Biochemist: The target is a bacterial glutaredoxin-like protein of the TM0996/MTH895 family.

Target sequence: MEIKVLGTGCNNCKKTKAVVADAIKELGLDVAVTEVQDIPSIMAYGVMSTPAIVIDEKVVSTGRVPAKSQVIQMIRQAS

Starting nanobody: QVQLVESGGGLVQPGGSLRLSCAASGFTIRDYLTIWVRQAPGKGPEWIAYIYRGEIYYRDDSTKGRFTISRDNAKNTLYLQMTSLKPEDTALYYCARPLYEDDLGFYRGPGTQVTVSS

Predicted structure:
Amino acid sequence: MEIKVLGTGCNNCKKTKAVVADAIKELGLDVAVTEVQDIPSIMAYGVMSTPAIVIDEKVVSTGRVPAKSQVIQMIRQAS
Amino acid sequence: QVQLVESGGGLVQPGGSLRLSCAASGFTIRDYLTIWVRQAPGKGPEWIAYIYRGEIYYRDDSTKGRFTISRDNAKNTLYLQMTSLKPEDTALYYCARPLYEDDLGFYRGPGTQVTVSS
């Protein structure tokens, strides 16, 4: 499983990275989180807004900071 | 005030062509990332092509090679030339100026409907 956070480094992008990290920790997973900040690379995922979360190359969230419980659900659905 | 107004949509037969225009006001189109987006009924928005720092980018999908983005800086206008249109191209087409450096999303126009049907 590979998890990415898409965004140019805004405050909401930082919050989203933190929420994803907390979700991974609660689930007891050893999963690396990659940040994608380059605009052409972000756009290649097909998103229209940031922050965005990508799990195994599938976009699962865009344009908001999700709750930790929502991220946990996204991770479980991808497993 | 930022405003984007699209035109050039309509009803067209499969295999046909359309040229969409997006007239921008309140900002200089040359200085911003500008993008064509479409949204089919019941689906999320899908970007098609954009111009960023003078470079043109296309989504690598079924529109590749059929749609061409361009702009006229003197007219402050963005264009989308569409050819070989298919029924699955039926959507509301709009242009946008994304706010990746801001946390507010993007400015967009009301869109122009493109309907591809025999």

Structural biologist: All structures and binding effects here are computed predictions, not experimental measurements.

Biochemist: Numbering each chain sequentially, the first step makes Tyr57Val and Tyr100Leu in the binder. What happens?

Structural biologist: Predicted binding is reduced, so the starting design remains the current lead. Tyr57 in CDR2 rests against target Pro40, while Tyr100 in CDR3 has no stable contact. The variant cannot be placed reliably on the target. Aromatic rings stack well on proline, so losing Tyr57 is a plausible cause.

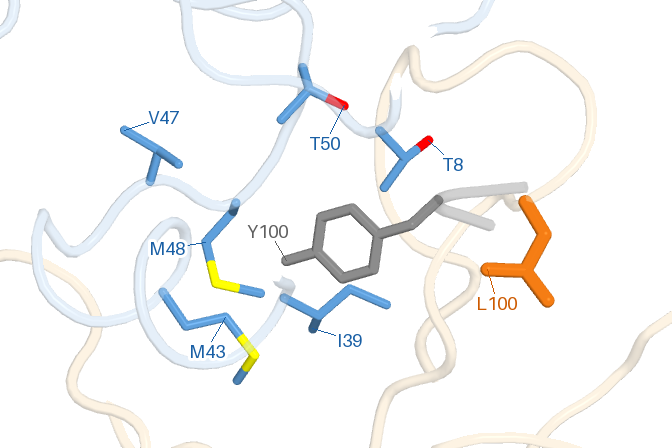
Binder Tyr100Leu, with the old side chain gray, the new one orange, and target residues including Thr8, Ile39 and Met43 blue. Here and below, any dashes link polar atoms that lie close in one sampled model; only those that persist from model to model count as bonds in the text.

Biochemist: What about Ile56Pro, Pro98Leu and Asp103Glu?

Structural biologist: They give a predicted gain, and all three are kept. In CDR3, Pro98 has no lasting contact, whereas Leu98 reaches target Met48, a good hydrophobic match. Position 103 trades a faint contact with target Asn12 for one with Thr50, and CDR2 position 56 stays out of the interface. The leucine may be responsible, but it is not tested alone.

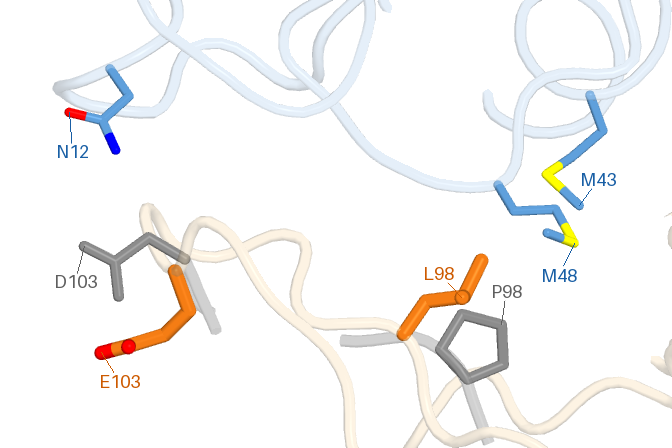
Binder Asp103Glu and Pro98Leu with target Asn12, Met43 and Met48.

Biochemist: How do Tyr57Met, Tyr100His and Leu104His fare?

Structural biologist: The result is a much poorer predicted binder. In the current lead, Tyr57 meets target Pro40, Tyr100 now lies against target Thr8, and CDR3 Leu104 grazes target Thr50 and Gly63. No dependable pose emerges for the variant. Methionine may be a poor substitute for a flat ring, though either histidine could also contribute.

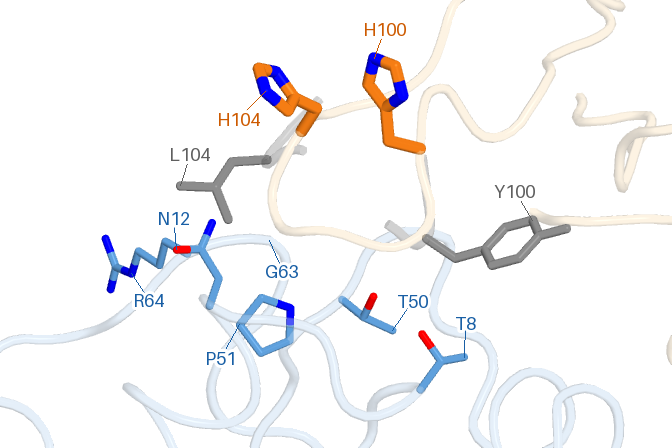
Binder Leu104His and Tyr100His, laid onto the earlier pose, with target Thr8, Thr50 and Gly63.

Biochemist: And Tyr50Thr with Leu99Phe and Leu104Ile?

Structural biologist: That is a large predicted loss. CDR2 Tyr50 covers Met43 on a target helix, while the two CDR3 leucines only brush the target around Thr50. The variant's placement is uncertain, so I can only infer that threonine is too short to replace the ring, or that the reshaped CDR3 fits badly.

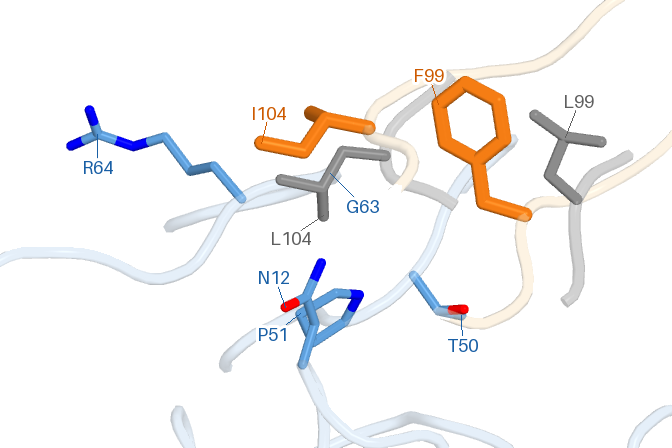
Binder Leu104Ile and Leu99Phe with target Asn12, Thr50 and Gly63.

Biochemist: What do Tyr50Ser and Glu101Leu do?

Structural biologist: They are expected to hurt badly. Serine offers almost none of the surface that Tyr50 lays on target Met43, and leucine removes the charge of CDR3 Glu101, which just reaches target Cys10. There is no trustworthy model of the new contacts, but suspicion again falls on losing Tyr50.

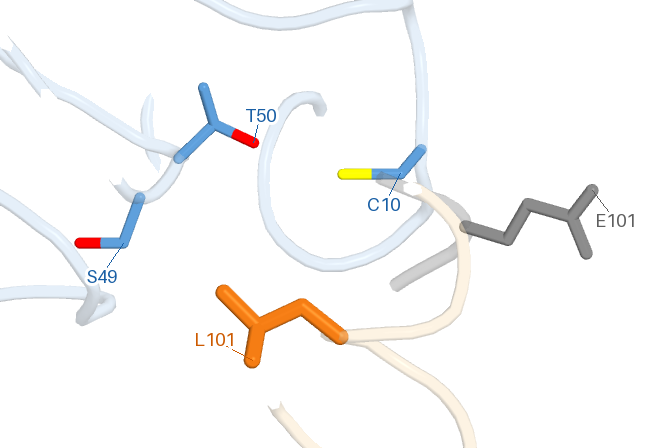
Binder Glu101Leu, laid onto the earlier pose, with target Cys10, Ser49 and Thr50.

Biochemist: The next step pairs Tyr57Leu with Leu98Ile.

Structural biologist: It is far inferior by the score. Both positions stay hydrophobic, yet the binder has no convincing pose. Shape may be the issue: leucine lacks the flat face Tyr57 presents to target Pro40, and isoleucine branches nearer the backbone than the Leu98 that meets target Met48.

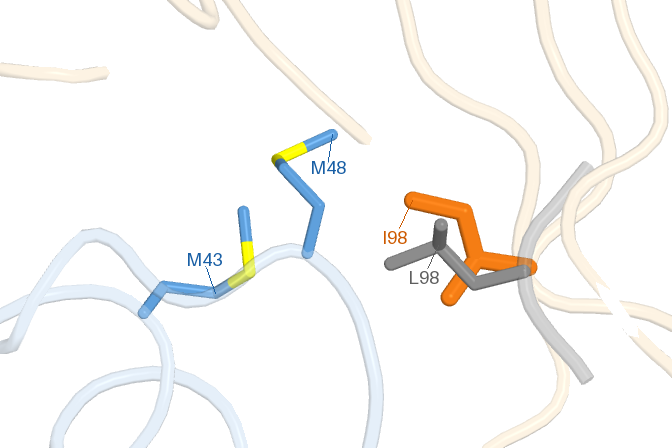
Binder Leu98Ile with target Met43 and Met48.

Biochemist: What comes of Tyr100Gln and Asp102Leu?

Structural biologist: Predicted binding is essentially unchanged, and neither is kept. Gln100 replaces the tyrosine's packing on target Thr8 with a backbone hydrogen bond. In CDR3, Asp102 only skims target Cys10 and Asn12, but Leu102 nestles among target Ile39, Ile42, Met43, Ser49 and Thr50, pairing its backbone with those of the latter two. That largely nonpolar patch suits leucine, so the contacts do not explain the lack of a gain.

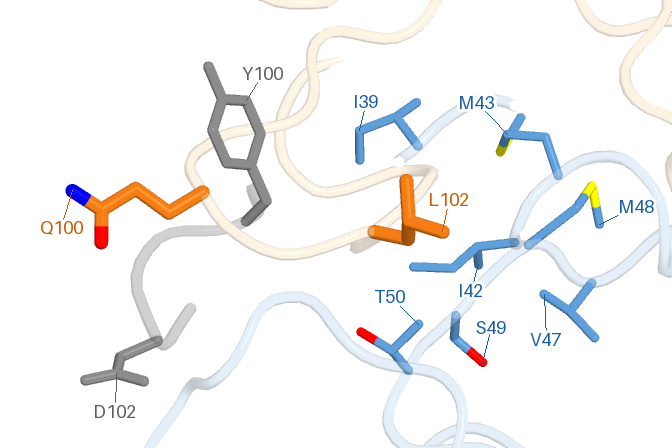
Binder Asp102Leu and Tyr100Gln, with the old binder laid onto the new pose, near target Ile39, Ile42, Met43, Ser49 and Thr50.

Biochemist: And Leu99Gln together with Tyr100Ser?

Structural biologist: Predicted binding is improved, making this the current lead. Leu99's marginal contact with target Thr50 and Tyr100's packing on target Thr8 both disappear, and neither polar replacement holds a contact. However, binder Glu101 gains a backbone hydrogen bond to Thr8. Shedding two bulky side chains may let CDR3 settle differently.

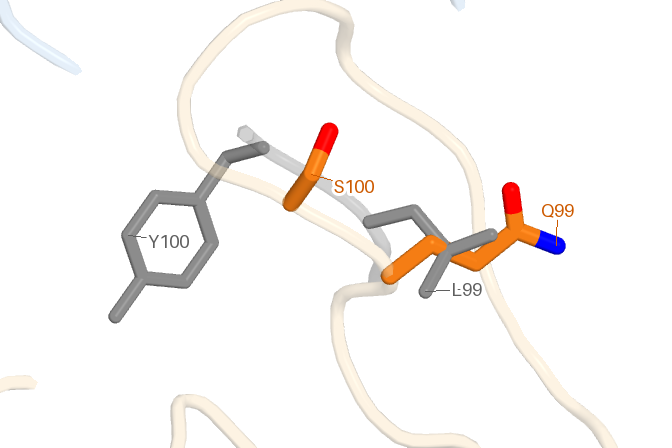
Binder Tyr100Ser and Leu99Gln, with the old binder laid onto the new pose and no target residue close enough to draw.

Biochemist: What about Leu33Phe, Tyr52Phe and Leu104His?

Structural biologist: Predicted binding is sharply reduced. In the current lead, Leu104 now sits among target Met43, Met48, Ser49 and Thr50, with a backbone hydrogen bond to Thr50, and polar histidine probably suits that site poorly. CDR2 Tyr52, on target Ile39 and Pro40, also loses its hydroxyl, and CDR1 Leu33, just touching Ile39, becomes bulkier. The variant has no reliable pose to distinguish these effects.

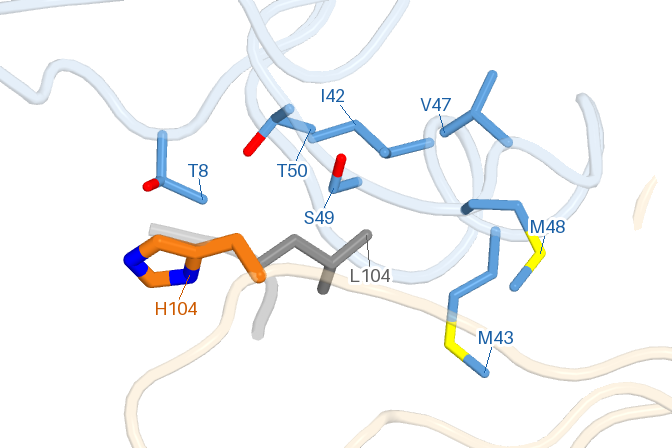
Binder Leu104His with target Met43, Met48, Ser49 and Thr50.

Biochemist: How does the design respond to Arg59Thr and Glu101Ser?

Structural biologist: With a large predicted loss. CDR2 Arg59 hardly reaches target Gly46, and Glu101 has its backbone hydrogen bond to target Thr8. Two long, charged side chains become short and neutral, and the complex is no longer modelled with confidence. Glu101 may help hold CDR3 in place, but such sparse contacts leave the size of the loss unexplained.

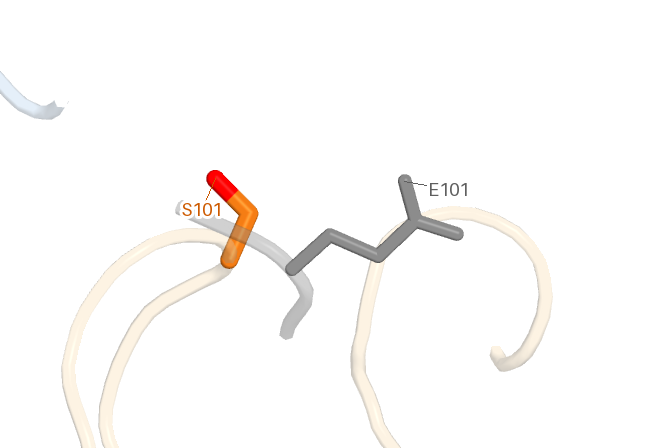
Binder Glu101Ser, with no target residue near enough to draw.

Biochemist: Then Ile29Leu and Gly105Arg?

Structural biologist: This is a better predicted binder, and both changes are carried forward. Neither position 29 in CDR1 nor 105 in CDR3 makes a stable target contact, before or after. Replacing glycine restricts a backbone and might steady the neighboring Leu104, but the contacts themselves offer no explanation.

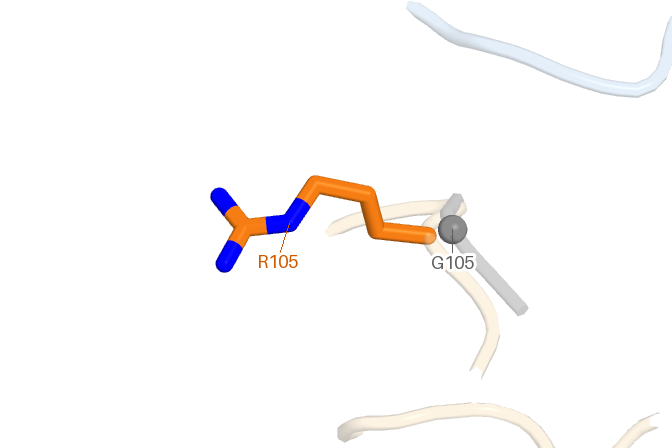
Binder Gly105Arg, with no target residue within drawing range.

Biochemist: What is the effect of Tyr52Ser and Glu101Asp?

Structural biologist: They are expected to hurt greatly. Ser52 loses the tyrosine's hold on target Ile39 and Pro40. Glu101, which by now lies against Ile39 as well as bonding to target Thr8, becomes an aspartate that merely grazes Thr8. Both replacements seem too short, and new packing of binder Ile35 on target Met43 does not compensate.

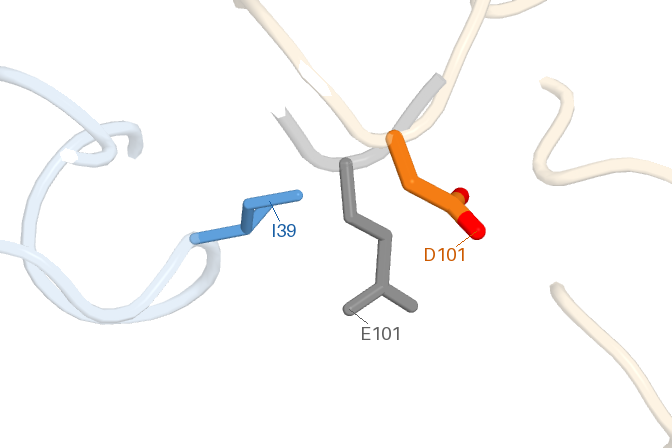
Binder Glu101Asp with target Ile39.

Biochemist: And Leu33Ile with Arg59His?

Structural biologist: That pair is far inferior by the score. Ile33 presses on target Ile39, which Leu33 only brushes, but binder Tyr52 loses its contact with that residue. His59 is as peripheral to target Gly46 as the arginine. Perhaps the isoleucine displaces a more useful aromatic contact.

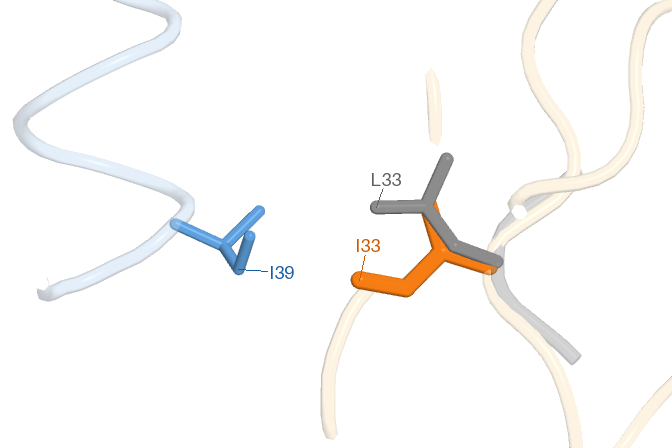
Binder Leu33Ile with target Ile39.

Biochemist: How about Ile35Gln, Arg59Leu and Glu101Asp?

Structural biologist: Predicted binding is greatly reduced. CDR1 position 35 still makes only glancing contact, and Asp101 again loses the bond to target Thr8 and the packing on Ile39. Leu59 and binder Leu33 now meet target Met43, but framework Trp47 loses both its packing and its hydrogen bond there, and framework Val37 leaves target Met48. The new hydrophobic contacts appear to be a poor trade for the framework's grip.

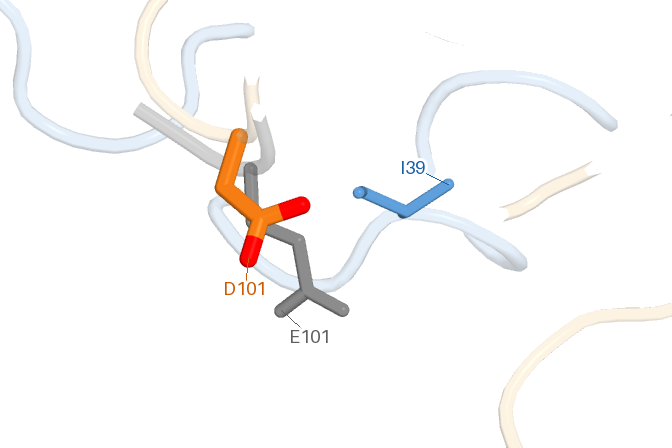
Binder Glu101Asp beside target Ile39.

Biochemist: What happens with Tyr50Ile and Leu104Val?

Structural biologist: They make a much poorer predicted binder. Ile50 still contacts target Met43. Val104 keeps target Ser49 and Thr50, including backbone hydrogen bonding to Thr50, but no longer reaches Met43 or Met48. Binder Phe106 and Ile35 pick up contacts with those methionines without rescuing the design, suggesting that leucine's reach, tyrosine's ring or both matter.

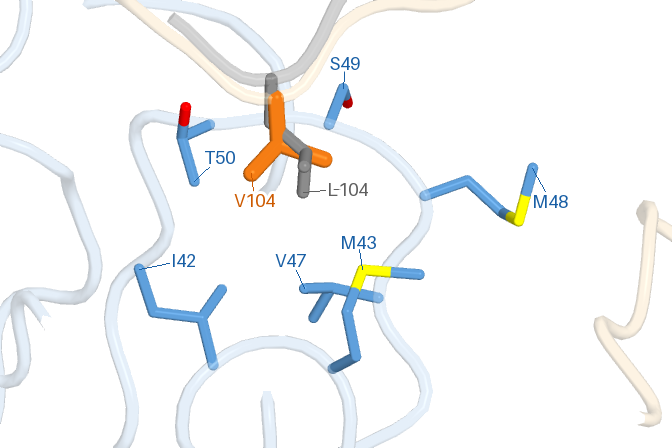
Binder Leu104Val with target Met43, Met48, Ser49 and Thr50.

Biochemist: And Leu33Trp plus Glu103Thr?

Structural biologist: The predicted loss is large. Trp33 lies against target Ile39 and Met43, making more contact than leucine does. Of Glu103's light contacts with target Thr8, Cys10 and Thr50, threonine retains only Thr8, and binder Leu104 loses its hydrogen bond to Thr50. Either the bulky ring or the shorter side chain at 103 could be shifting CDR3.

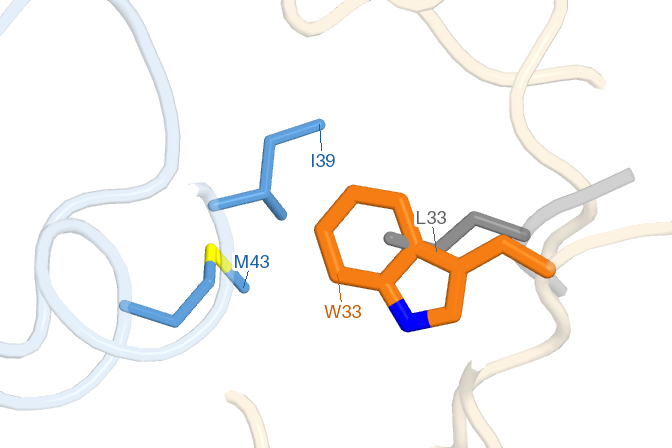
Binder Leu33Trp with target Ile39 and Met43.

Biochemist: What do Tyr50Leu and Glu103Ser give?

Structural biologist: A design far inferior by the score. Leu50 stays on target Met43, and Ser103 skims only target Thr8. Elsewhere, binder Tyr52 leaves target Ile39, and binder Glu101 and Leu104 lose their backbone hydrogen bonds to target Thr8 and Thr50. The Thr50 bond also vanishes in the Glu103Thr variant, hinting that glutamate supports the loop despite little direct contact.

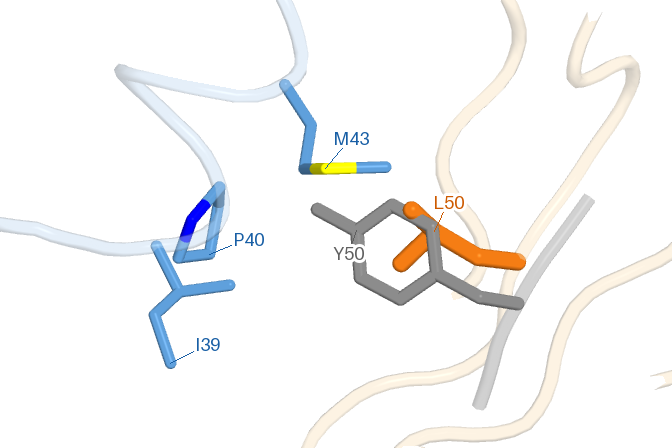
Binder Tyr50Leu with target Ile39, Pro40 and Met43.

Biochemist: How do Arg59His, Glu103Arg and Leu104Gln compare with the current lead?

Structural biologist: They are expected to hurt severely, and no credible pose results. Glutamine puts a polar amide where Leu104 meets target Met43 and Met48, a likely mismatch. The charge reversal at 103 could add to that, as could replacing Arg59 at the edge of target Gly46.

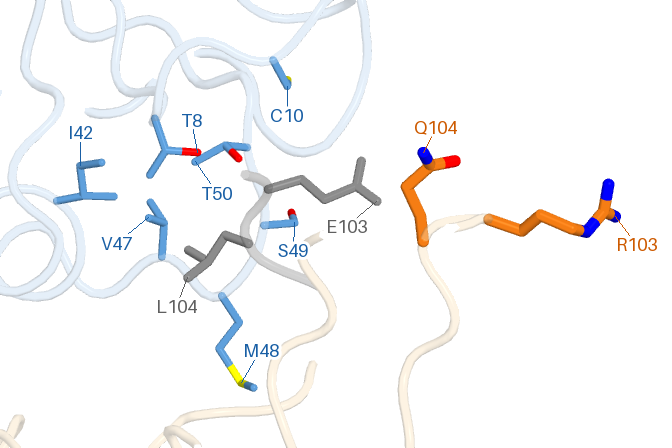
Binder Leu104Gln and Glu103Arg, laid onto the earlier pose, with target Thr8, Cys10, Met48 and Thr50.

Biochemist: What about Tyr50Gln, Arg59Pro and Leu104Ile?

Structural biologist: Predicted binding is much reduced, and the variant's position is unresolved. Glutamine removes the ring over target Met43, proline may distort the binder's backbone near target Gly46, and isoleucine may fit the site by target Met48 and Thr50 less well than leucine. Their effects cannot be separated.

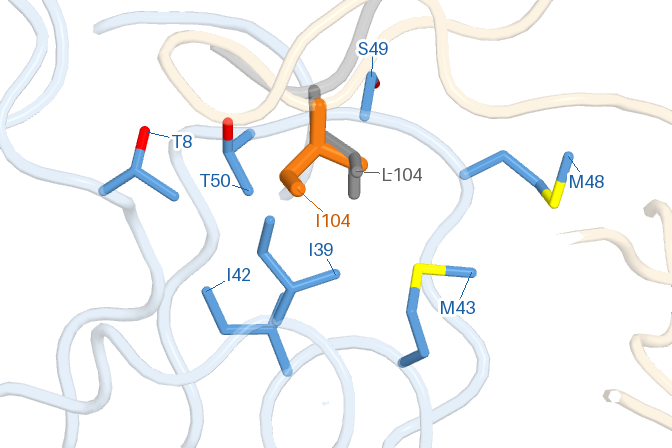
Binder Leu104Ile with target Met43, Met48, Ser49 and Thr50.

Biochemist: Which design is best overall?

Structural biologist: The one carrying Ile29Leu, Ile56Pro, Pro98Leu, Leu99Gln, Tyr100Ser, Asp103Glu and Gly105Arg. It is a far better predicted binder than the start, with an interface modelled at moderate confidence.

Its sequence is: QVQLVESGGGLVQPGGSLRLSCAASGFTLRDYLTIWVRQAPGKGPEWIAYIYRGEPYYRDDSTKGRFTISRDNAKNTLYLQMTSLKPEDTALYYCARLQSEDELRFYRGPGTQVTVSS

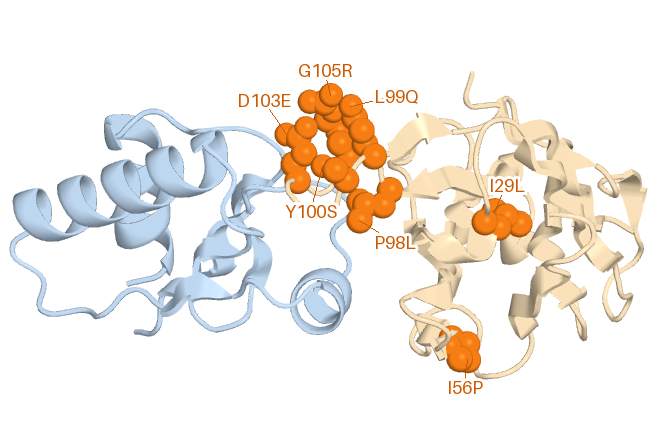
The whole final complex, with the target pale blue, the binder pale orange, and side chains that differ from the start as orange spheres.

Biochemist: So what does this target want from a binder?

Structural biologist: The predictions favor hydrophobic cover for its two methionines. Binder Val37, Pro45, Trp47 and Phe106 surround target Met48, while Trp47 and Tyr50 cover target Met43, with Trp47 also hydrogen bonding to its backbone. They favor tyrosines at binder positions 50, 52 and 57, the latter two over target Pro40, with Tyr52 also on Ile39.

In CDR3, they favor leucine at 104, reaching both methionines and making a backbone hydrogen bond to target Thr50. They also favor Glu101 and Asp102 making backbone hydrogen bonds to target Thr8, glutamate at 103, and polar residues at 99 and 100. None of the retained changes, even Leu98, is a main contact in the final model, so their benefit may lie in positioning other residues.

The predictions disfavor replacing the CDR2 tyrosines or Arg59, shortening either glutamate, reshaping Leu33, and making 104 polar or beta-branched, although each is tested only alongside other changes. They also disfavor gaining a hydrophobic contact at the cost of established packing or hydrogen bonds.